Side-chain swaps in a minibinder against a hydrolase

The starting design was a 70-residue minibinder that laid its strands and a helix against a hydrolase. Its first two strands and helix met a hydrophobic target helix bearing Leu133, Leu136, Trp137, Phe140 and Trp143, while another part of its sheet covered target Phe24 and Phe25.

Target sequence: MIIAVDFDGTIVEHRYPSIGKEKFFAFETLRALQKDGHQLVLWTYRDGHLLEEAVEYCRSKGVEFYAVNSSYPNEELEPGQSRKIHADLFIDDRIVFGFPGWGEIYQSINPDASSHGAMDYQKQYERAQSKSLNGLWSRFLIWTGLKEK

Starting binder sequence: QHIPTLRQVINLKGVLIMVILELDEKTKEIRINMMSYRTGKSYETTVPYTPEGEDEGLEFMKEIVRILLQ

Structure prediction before any mutation:
């Protein structure tokens, strides 16, 4: 599918013109959709250098768009042409029922997606700060039975 | 400089669950995010970074596991 995705408020928290904090599970979902053969189109209010910053930010997170504010690469808008881009699905936080979260978006698009894909998450933290959260985490793991007391 | 963050994926009864804990040092709060890979449903809360807040955070995490395993 061709999937049009907004940036501010959708991929990141809305801090326009700045880039806000990435939203929970956003880039994980976008990367998985690309891996599954979907084509992503960035459809955003941003223009000029602000648009270039958003595109590069997403590239740094492993997401390269098929097209940006257009239906296909290098599209030129002609007189009388509709301003709405062609896409099979649109992902935007400003929808009637409210933004469902990126996990539910992924499940809706790829309902048979392998749960084993989550096992490939090898994202490493910097270890310098883990002490402050280890107590809570250990108490939780012990409660689950995954860690011995 | 660094936002202390813990990100883990665990397997409970065949359900994969992502858990993210973040310490916001400016506000002295822990943000907790949990998501089931089975449904994509996620839950978030924020608790104070205090012994009482951590107890509250732990009870939240337990409740979300109960929800996610049903």
């Amino acid at each position: 599918m061709i999937i049009a995705v907004d940036f501010d408020g959708t991929i990141v928290e809305h801090r326009y013109p700045s880039i806000g904090k990435e939203k929970f599970f956003a880039f994980e979902t976008l990367r998985a959709l690309q891996k599954d053969g979907h084509q992503l189109v960035l459809w955003t209010y941003r223009d000029g250098h602000l648009l270039e910053e958003a595109v590069e930010y997403c590239r740094s997170k492993g997401v390269e768009f098929y097209a940006v504010n257009s239906s296909y690469p290098n599209e030129e808008l002609e007189p009388g042409q509709s301003r709405k881009i062609h896409a099979d699905l649109f992902i935007d936080d400003r929808i009637v029922f409210g933004f469902p979260g990126w996990g539910e978006i992924y499940q809706s698009i790829n309902p048979d997606a392998s749960s084993h894909g989550a096992m490939d998450y090898q994202k490493q933290y910097e270890r310098a700060q883990s002490k402050s959260l280890n107590g809570l985490w250990s108490r939780f793991l012990i409660w689950t039975g995954l860690k011995e007391k | 400089q660094h936002i202390p963050t813990l990100r883990q994926v665990i397997n409970l009864k065949g359900v994969l669950i992502m858990v993210i804990l973040e310490l916001d040092e400016k506000t002295k709060e822990i943000r907790i995010n949990m998501m089931s890979y089975r449904t994509g449903k996620s839950y978030e809360t924020t608790v104070p970074y205090t012994p009482e807040g951590e107890d509250e955070g732990l009870e939240f995490m337990k409740e979300i596991v109960r929800i996610l395993l049903q």

All structures and outcomes here were inferred by computational prediction, and none was measured. Each step was made on the best design so far, called the working design, and compared with it.

Step 1. V9W replaced a valine on the binder's first strand that only grazed target Ala118. Predicted affinity went up, and the swap was kept. Trp9 lay against target Met119 and Gln122, and binder Arg7 gained a salt bridge to target Glu22. The benefit may have come from the longer reach, or from the sheet resettling once valine was gone.

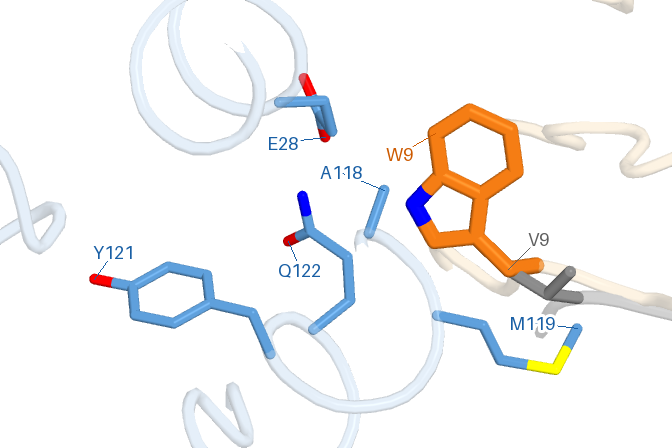
V9W near target Ala118, Met119 and Gln122, with the old side chain gray, the new one orange and target residues blue. Only one of the repeated predictions is pictured each time, with dashes for its possible hydrogen bonds; the text counts only contacts that most of the models share.

Step 2. R7W and K62F removed two positive charges. Binder Arg7 had formed salt bridges with target Glu22 and Glu28, and binder Lys62 had leaned on target Trp143. The pair likely disfavored complex formation strongly and was dropped. Trp7 met only target Gln122, while Phe62 touched target Phe140 and Trp143. Losing the salt bridges was a plausible cause, although neither swap was tested alone.

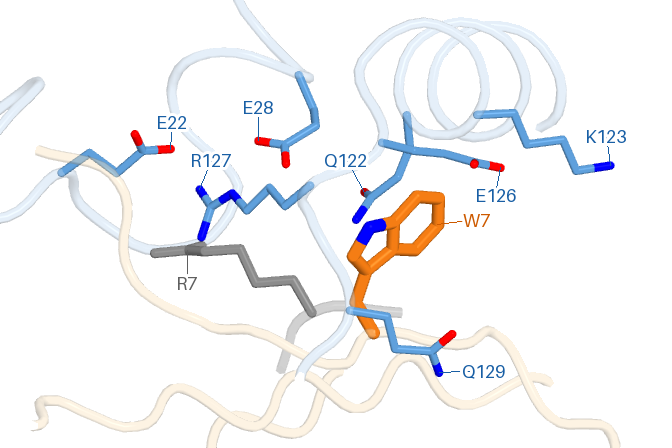
R7W with target Glu22, Glu28, Gln122 and Arg127.

Step 3. L6I and M18Y changed a leucine touching target Gln129, Leu133 and Trp137 and a methionine touching target Phe25 and Glu28. The variant was expected to bind more weakly than the working design and was set aside. Tyr18 hydrogen-bonded to target Glu28, but the first strand lost its backbone bonds to target Gln129 and Ser130, which may have cost more.

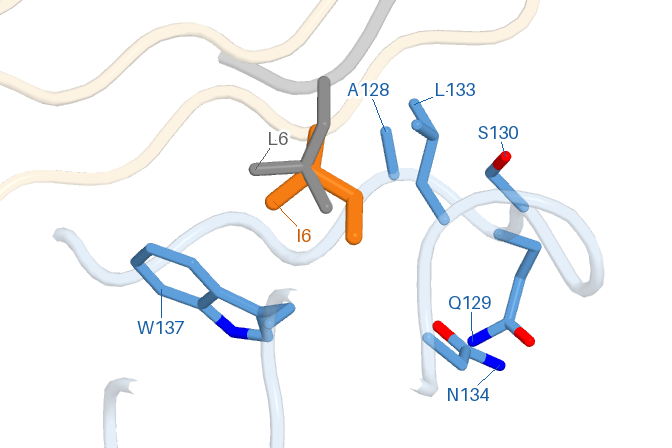
L6I beside target Gln129, Leu133 and Trp137.

Step 4. N33G removed a third-strand side chain that had rested on target Phe24. The swap left a stronger predicted binder and joined V9W in the working design. Gly33 hardly reached target Phe24 and Phe25, but binder Trp9 gained hydrogen bonds to the backbone of target Tyr121 and Gln122. Clearing a polar amide away from the phenyl rings perhaps let the sheet seat better.

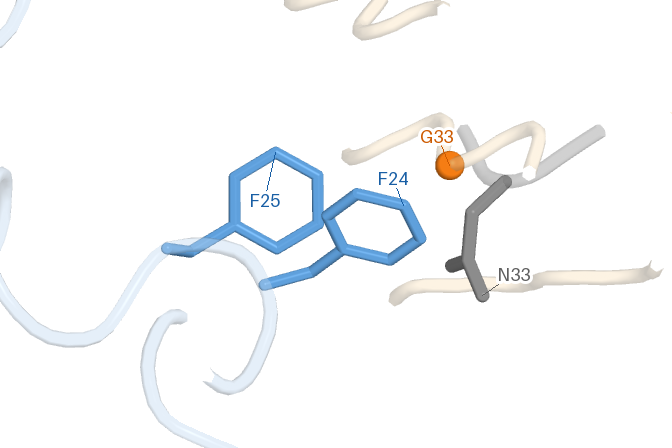
N33G facing target Phe24 and Phe25.

Step 5. I10V shortened a first-strand residue nestled among target Trp137, Phe140 and Leu146. The model expected essentially unaltered binding, and Ile10 stayed. Valine still reached target Trp137 and Leu146, suggesting that the contact with Phe140 was dispensable here.

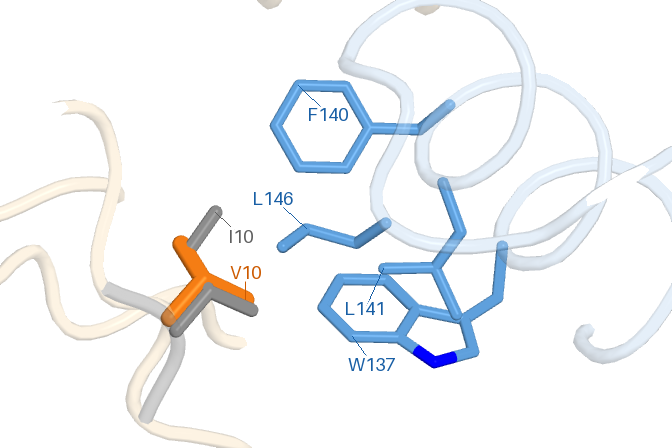
I10V among target Trp137, Phe140 and Leu146.

Step 6. I10P altered the same isoleucine, and L21M replaced a second-strand leucine touching target Leu133, Leu136 and Trp137. This form was predicted to grip the target about as tightly and was not adopted. Met21 kept leucine's partners, while Pro10 retained only target Trp137. Binder Trp9 lost its hydrogen bonds as backbone bonds returned earlier in the strand, possibly an even trade.

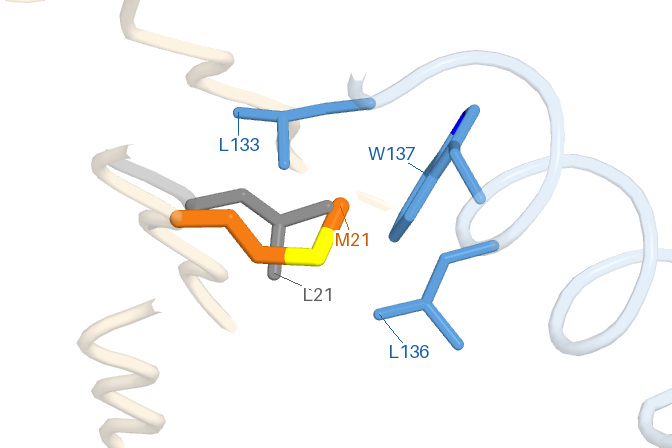
L21M against target Leu133, Leu136 and Trp137.

Step 7. L6Y and V65K changed a leucine then touching target Gln129 and Trp137 and a helix valine touching target Phe140 and Trp143. Predicted affinity went down, so neither was kept. Tyr6 added a hydrogen bond to target Asn134, and Lys65 stayed against the same rings. A charge on that hydrophobic patch may have been costly, though the tyrosine's bulk could also have contributed.

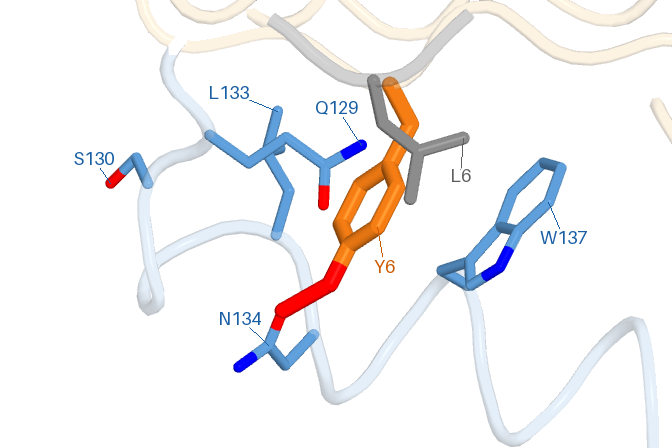
L6Y with target Gln129, Leu133, Asn134 and Trp137.

Step 8. M35K and V65E replaced a third-strand methionine lying among target Phe25, Gly103 and Tyr121 and the valine beside target Phe140 and Trp143. Together they likely disfavored complex formation by a wide margin, and both were discarded. The model could not place the binder reliably, so no new contacts could be read. Stripping water from charges at both hydrophobic sites was one possible penalty.

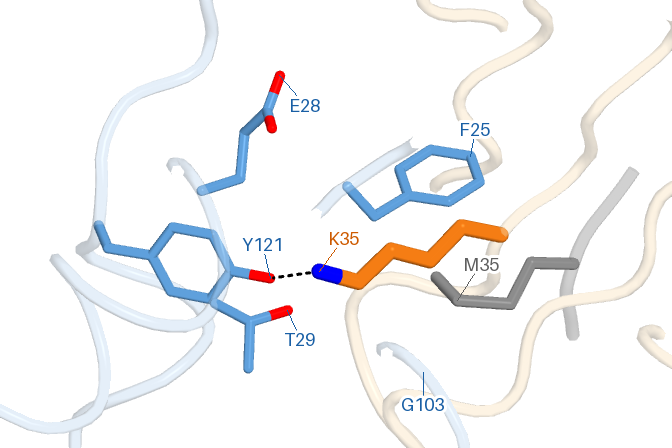
M35K with target Phe25, Gly103 and Tyr121.

Step 9. E22S trimmed the binder's own Glu22, which had lain against target Phe24. Predicted binding was on par with the working design, which stayed unchanged. Ser22 merely brushed target Leu133, so the glutamate's contact had probably contributed little.

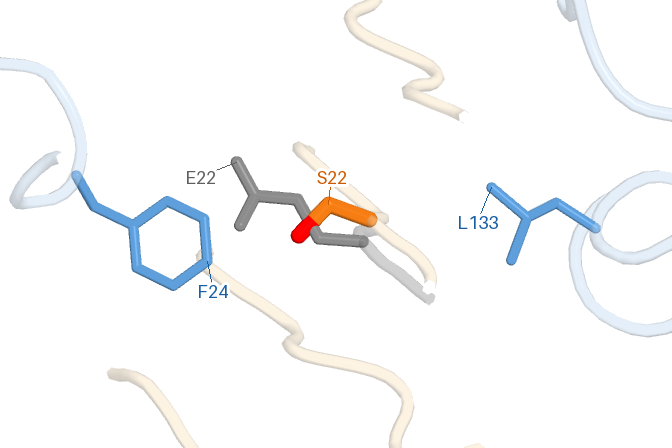
E22S near target Phe24 and Leu133.

Step 10. D24Q neutralized a second-strand aspartate that formed a salt bridge with target Lys21. The swap left a roughly equal binder in the prediction and was not carried forward. Gln24 still touched that lysine, suggesting that the charge pairing was worth little, as is common near solvent.

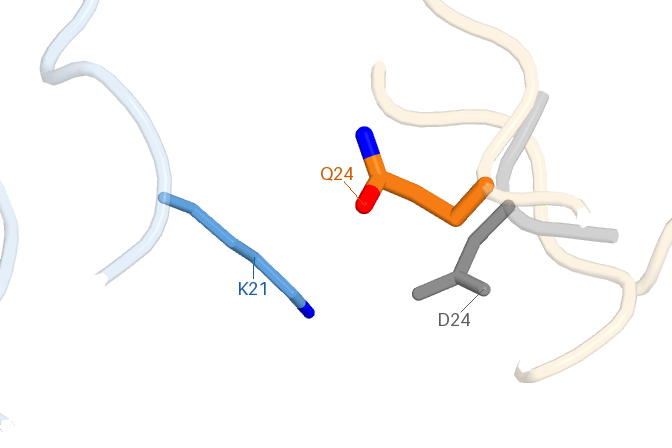
D24Q beside target Lys21.

Step 11. P4F and W9Q changed a proline skimming target Ser130 and Leu133 and the tryptophan bonded to target Tyr121 and Gln122. Given both, the model expected little change in binding, and neither was retained. Gln9 scarcely reached target Met119, whereas Phe4 settled against target Ala128 and Ser130. Either the gain offset the loss, or the tryptophan's contacts were not essential.

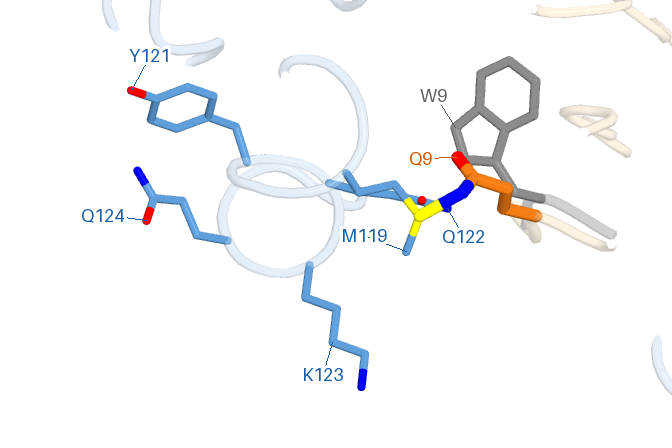
W9Q with target Met119, Tyr121 and Gln122.

Step 12. L12H and M35Y replaced a leucine touching target Thr144 and Leu146 and the methionine among target Phe25, Gly103 and Tyr121. This form was predicted to grip far less tightly and was dropped. His12 and Tyr35 hydrogen-bonded to the target backbone at Thr144 and Gly103, respectively, but lost touch with target Leu146 and Tyr121. The polar bonds apparently did not repay the lost hydrophobic contact, though either swap could have dominated.

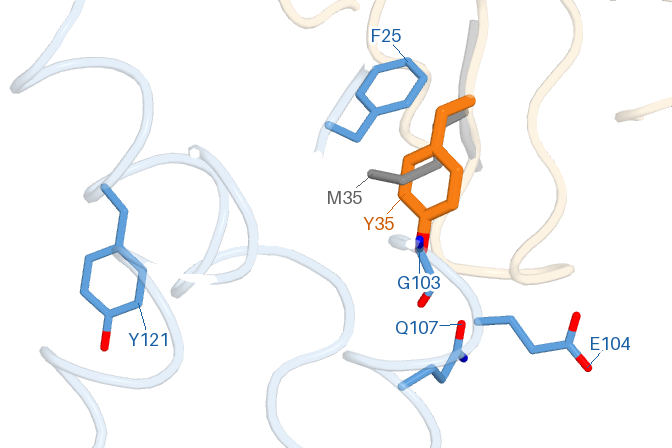
M35Y among target Phe25, Gly103 and Tyr121.

Step 13. L6Q and L21A changed two leucines that shared target Trp137, the first also meeting target Gln129 and the second Leu133 and Leu136. Predicted affinity stayed about the same, and both leucines remained. Ala21 reached only target Trp137, but binder Gln6 and Gln8 gained hydrogen bonds to target Asn134 and Trp137, respectively, which perhaps compensated.

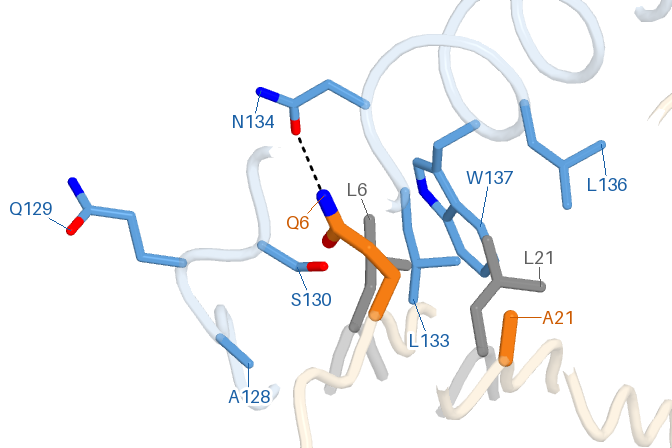
L6Q and L21A along target Leu133, Asn134, Leu136 and Trp137.

Step 14. P4N and Y37L replaced the proline at the edge of target Ser130 and Leu133 and a loop tyrosine that touched target Tyr121 and hydrogen-bonded to Gln122. The pair likely favored complex formation, and both entered the working design. Asn4 remained peripheral, and Leu37 kept the contact with target Tyr121 and a backbone bond to target Gln107. Binder Leu6 and Arg7 regained target Leu133 and Tyr125, respectively. A freer first strand or a smaller loop residue may have helped, but the contacts did not say which.

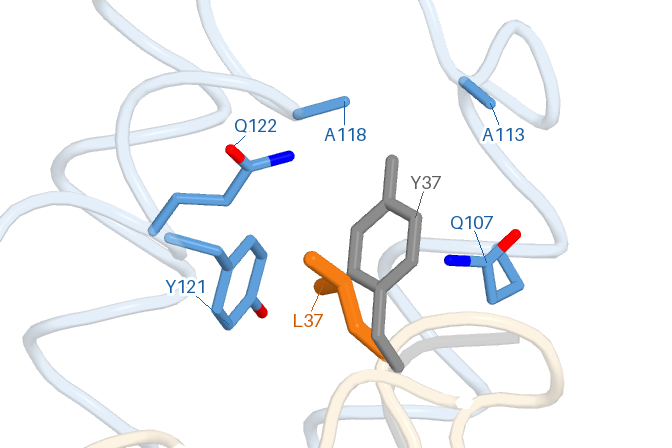
Y37L near target Gln107, Tyr121 and Gln122.

Step 15. R31M replaced a third-strand arginine that formed a salt bridge with target Glu13, bonded to the backbone of target Glu22, and lay along target Phe24 and the like-charged Lys21. The variant was expected to bind more weakly than the working design, so Arg31 stayed. Met31 kept only the contacts with target Lys21 and Phe24. Arginine's polar bonds presumably outweighed the nearby repulsion.

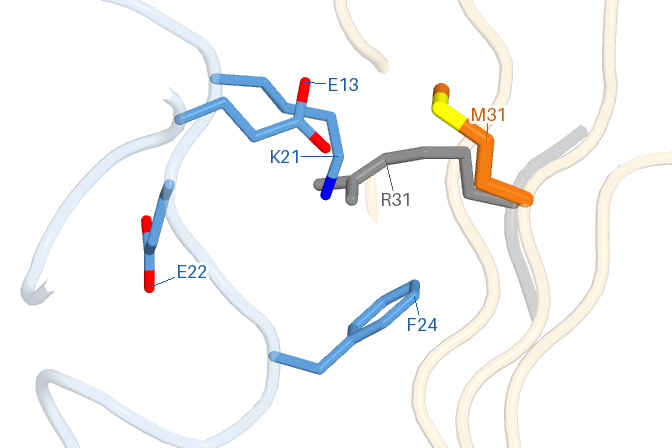
R31M with target Glu13, Lys21, Glu22 and Phe24.

Step 16. Y49A cut back a loop tyrosine in faint contact with target Ser132. The swap left an about equally good predicted binder and was not taken up. Ala49 had no lasting target contact, consistent with a position at the margin of the interface.

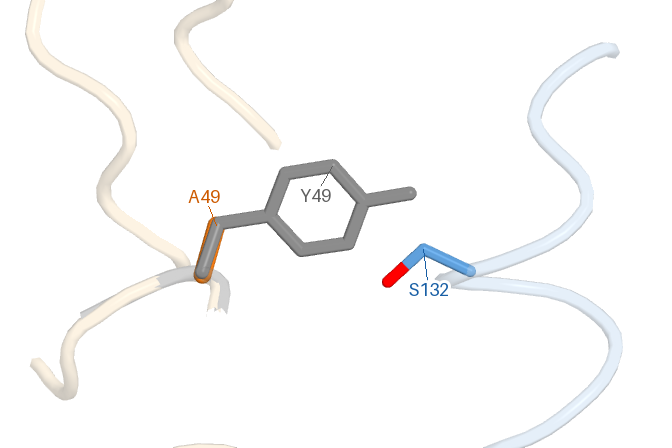
Y49A near target Ser132.

The best design overall came from step 14 and carried P4N, V9W, N33G and Y37L. It was predicted to bind far better than the starting design, and its interface was modelled with confidence.

Final binder sequence: QHINTLRQWINLKGVLIMVILELDEKTKEIRIGMMSLRTGKSYETTVPYTPEGEDEGLEFMKEIVRILLQ

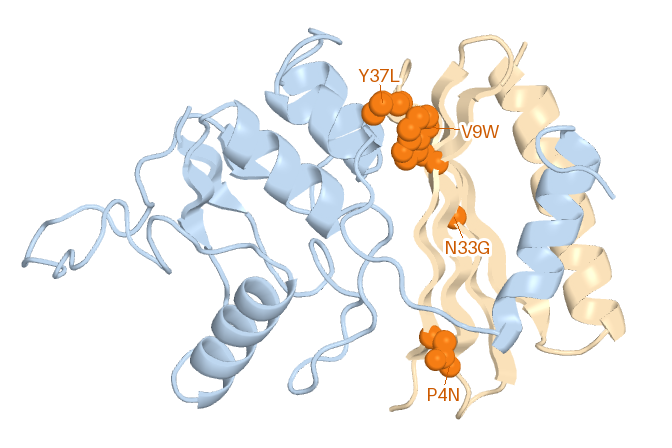
The whole final complex, with the target pale blue, the binder pale orange and side chains that differ from the start as orange spheres.

Taken together, the predictions favored hydrophobic cover on two target surfaces. Binder Leu6, Ile10, Leu12, Leu21, Leu58, Met61 and Val65 lined the target stretch from Leu133 to Leu146, while binder Ile20, Met35 and Leu37 covered the patch formed by target Phe24, Phe25 and Tyr121. Around that patch, the model preferred glycine to asparagine at binder position 33 and tryptophan to valine at 9, and it favored Leu37 together with Asn4. It also favored designs that kept binder Arg7 facing target Glu22 and Glu28, and binder Arg31 facing target Glu13, though only Arg31 was tested alone.

Binder positions 10, 22, 24 and 49 tolerated the swaps tried, as did 21 within paired swaps. The predictions argued against removing either arginine and, on evidence from pairs only, against charged or polar groups at 12, 35 and 65. At those positions they favored aliphatic side chains or methionine, even where a replacement offered a new hydrogen bond.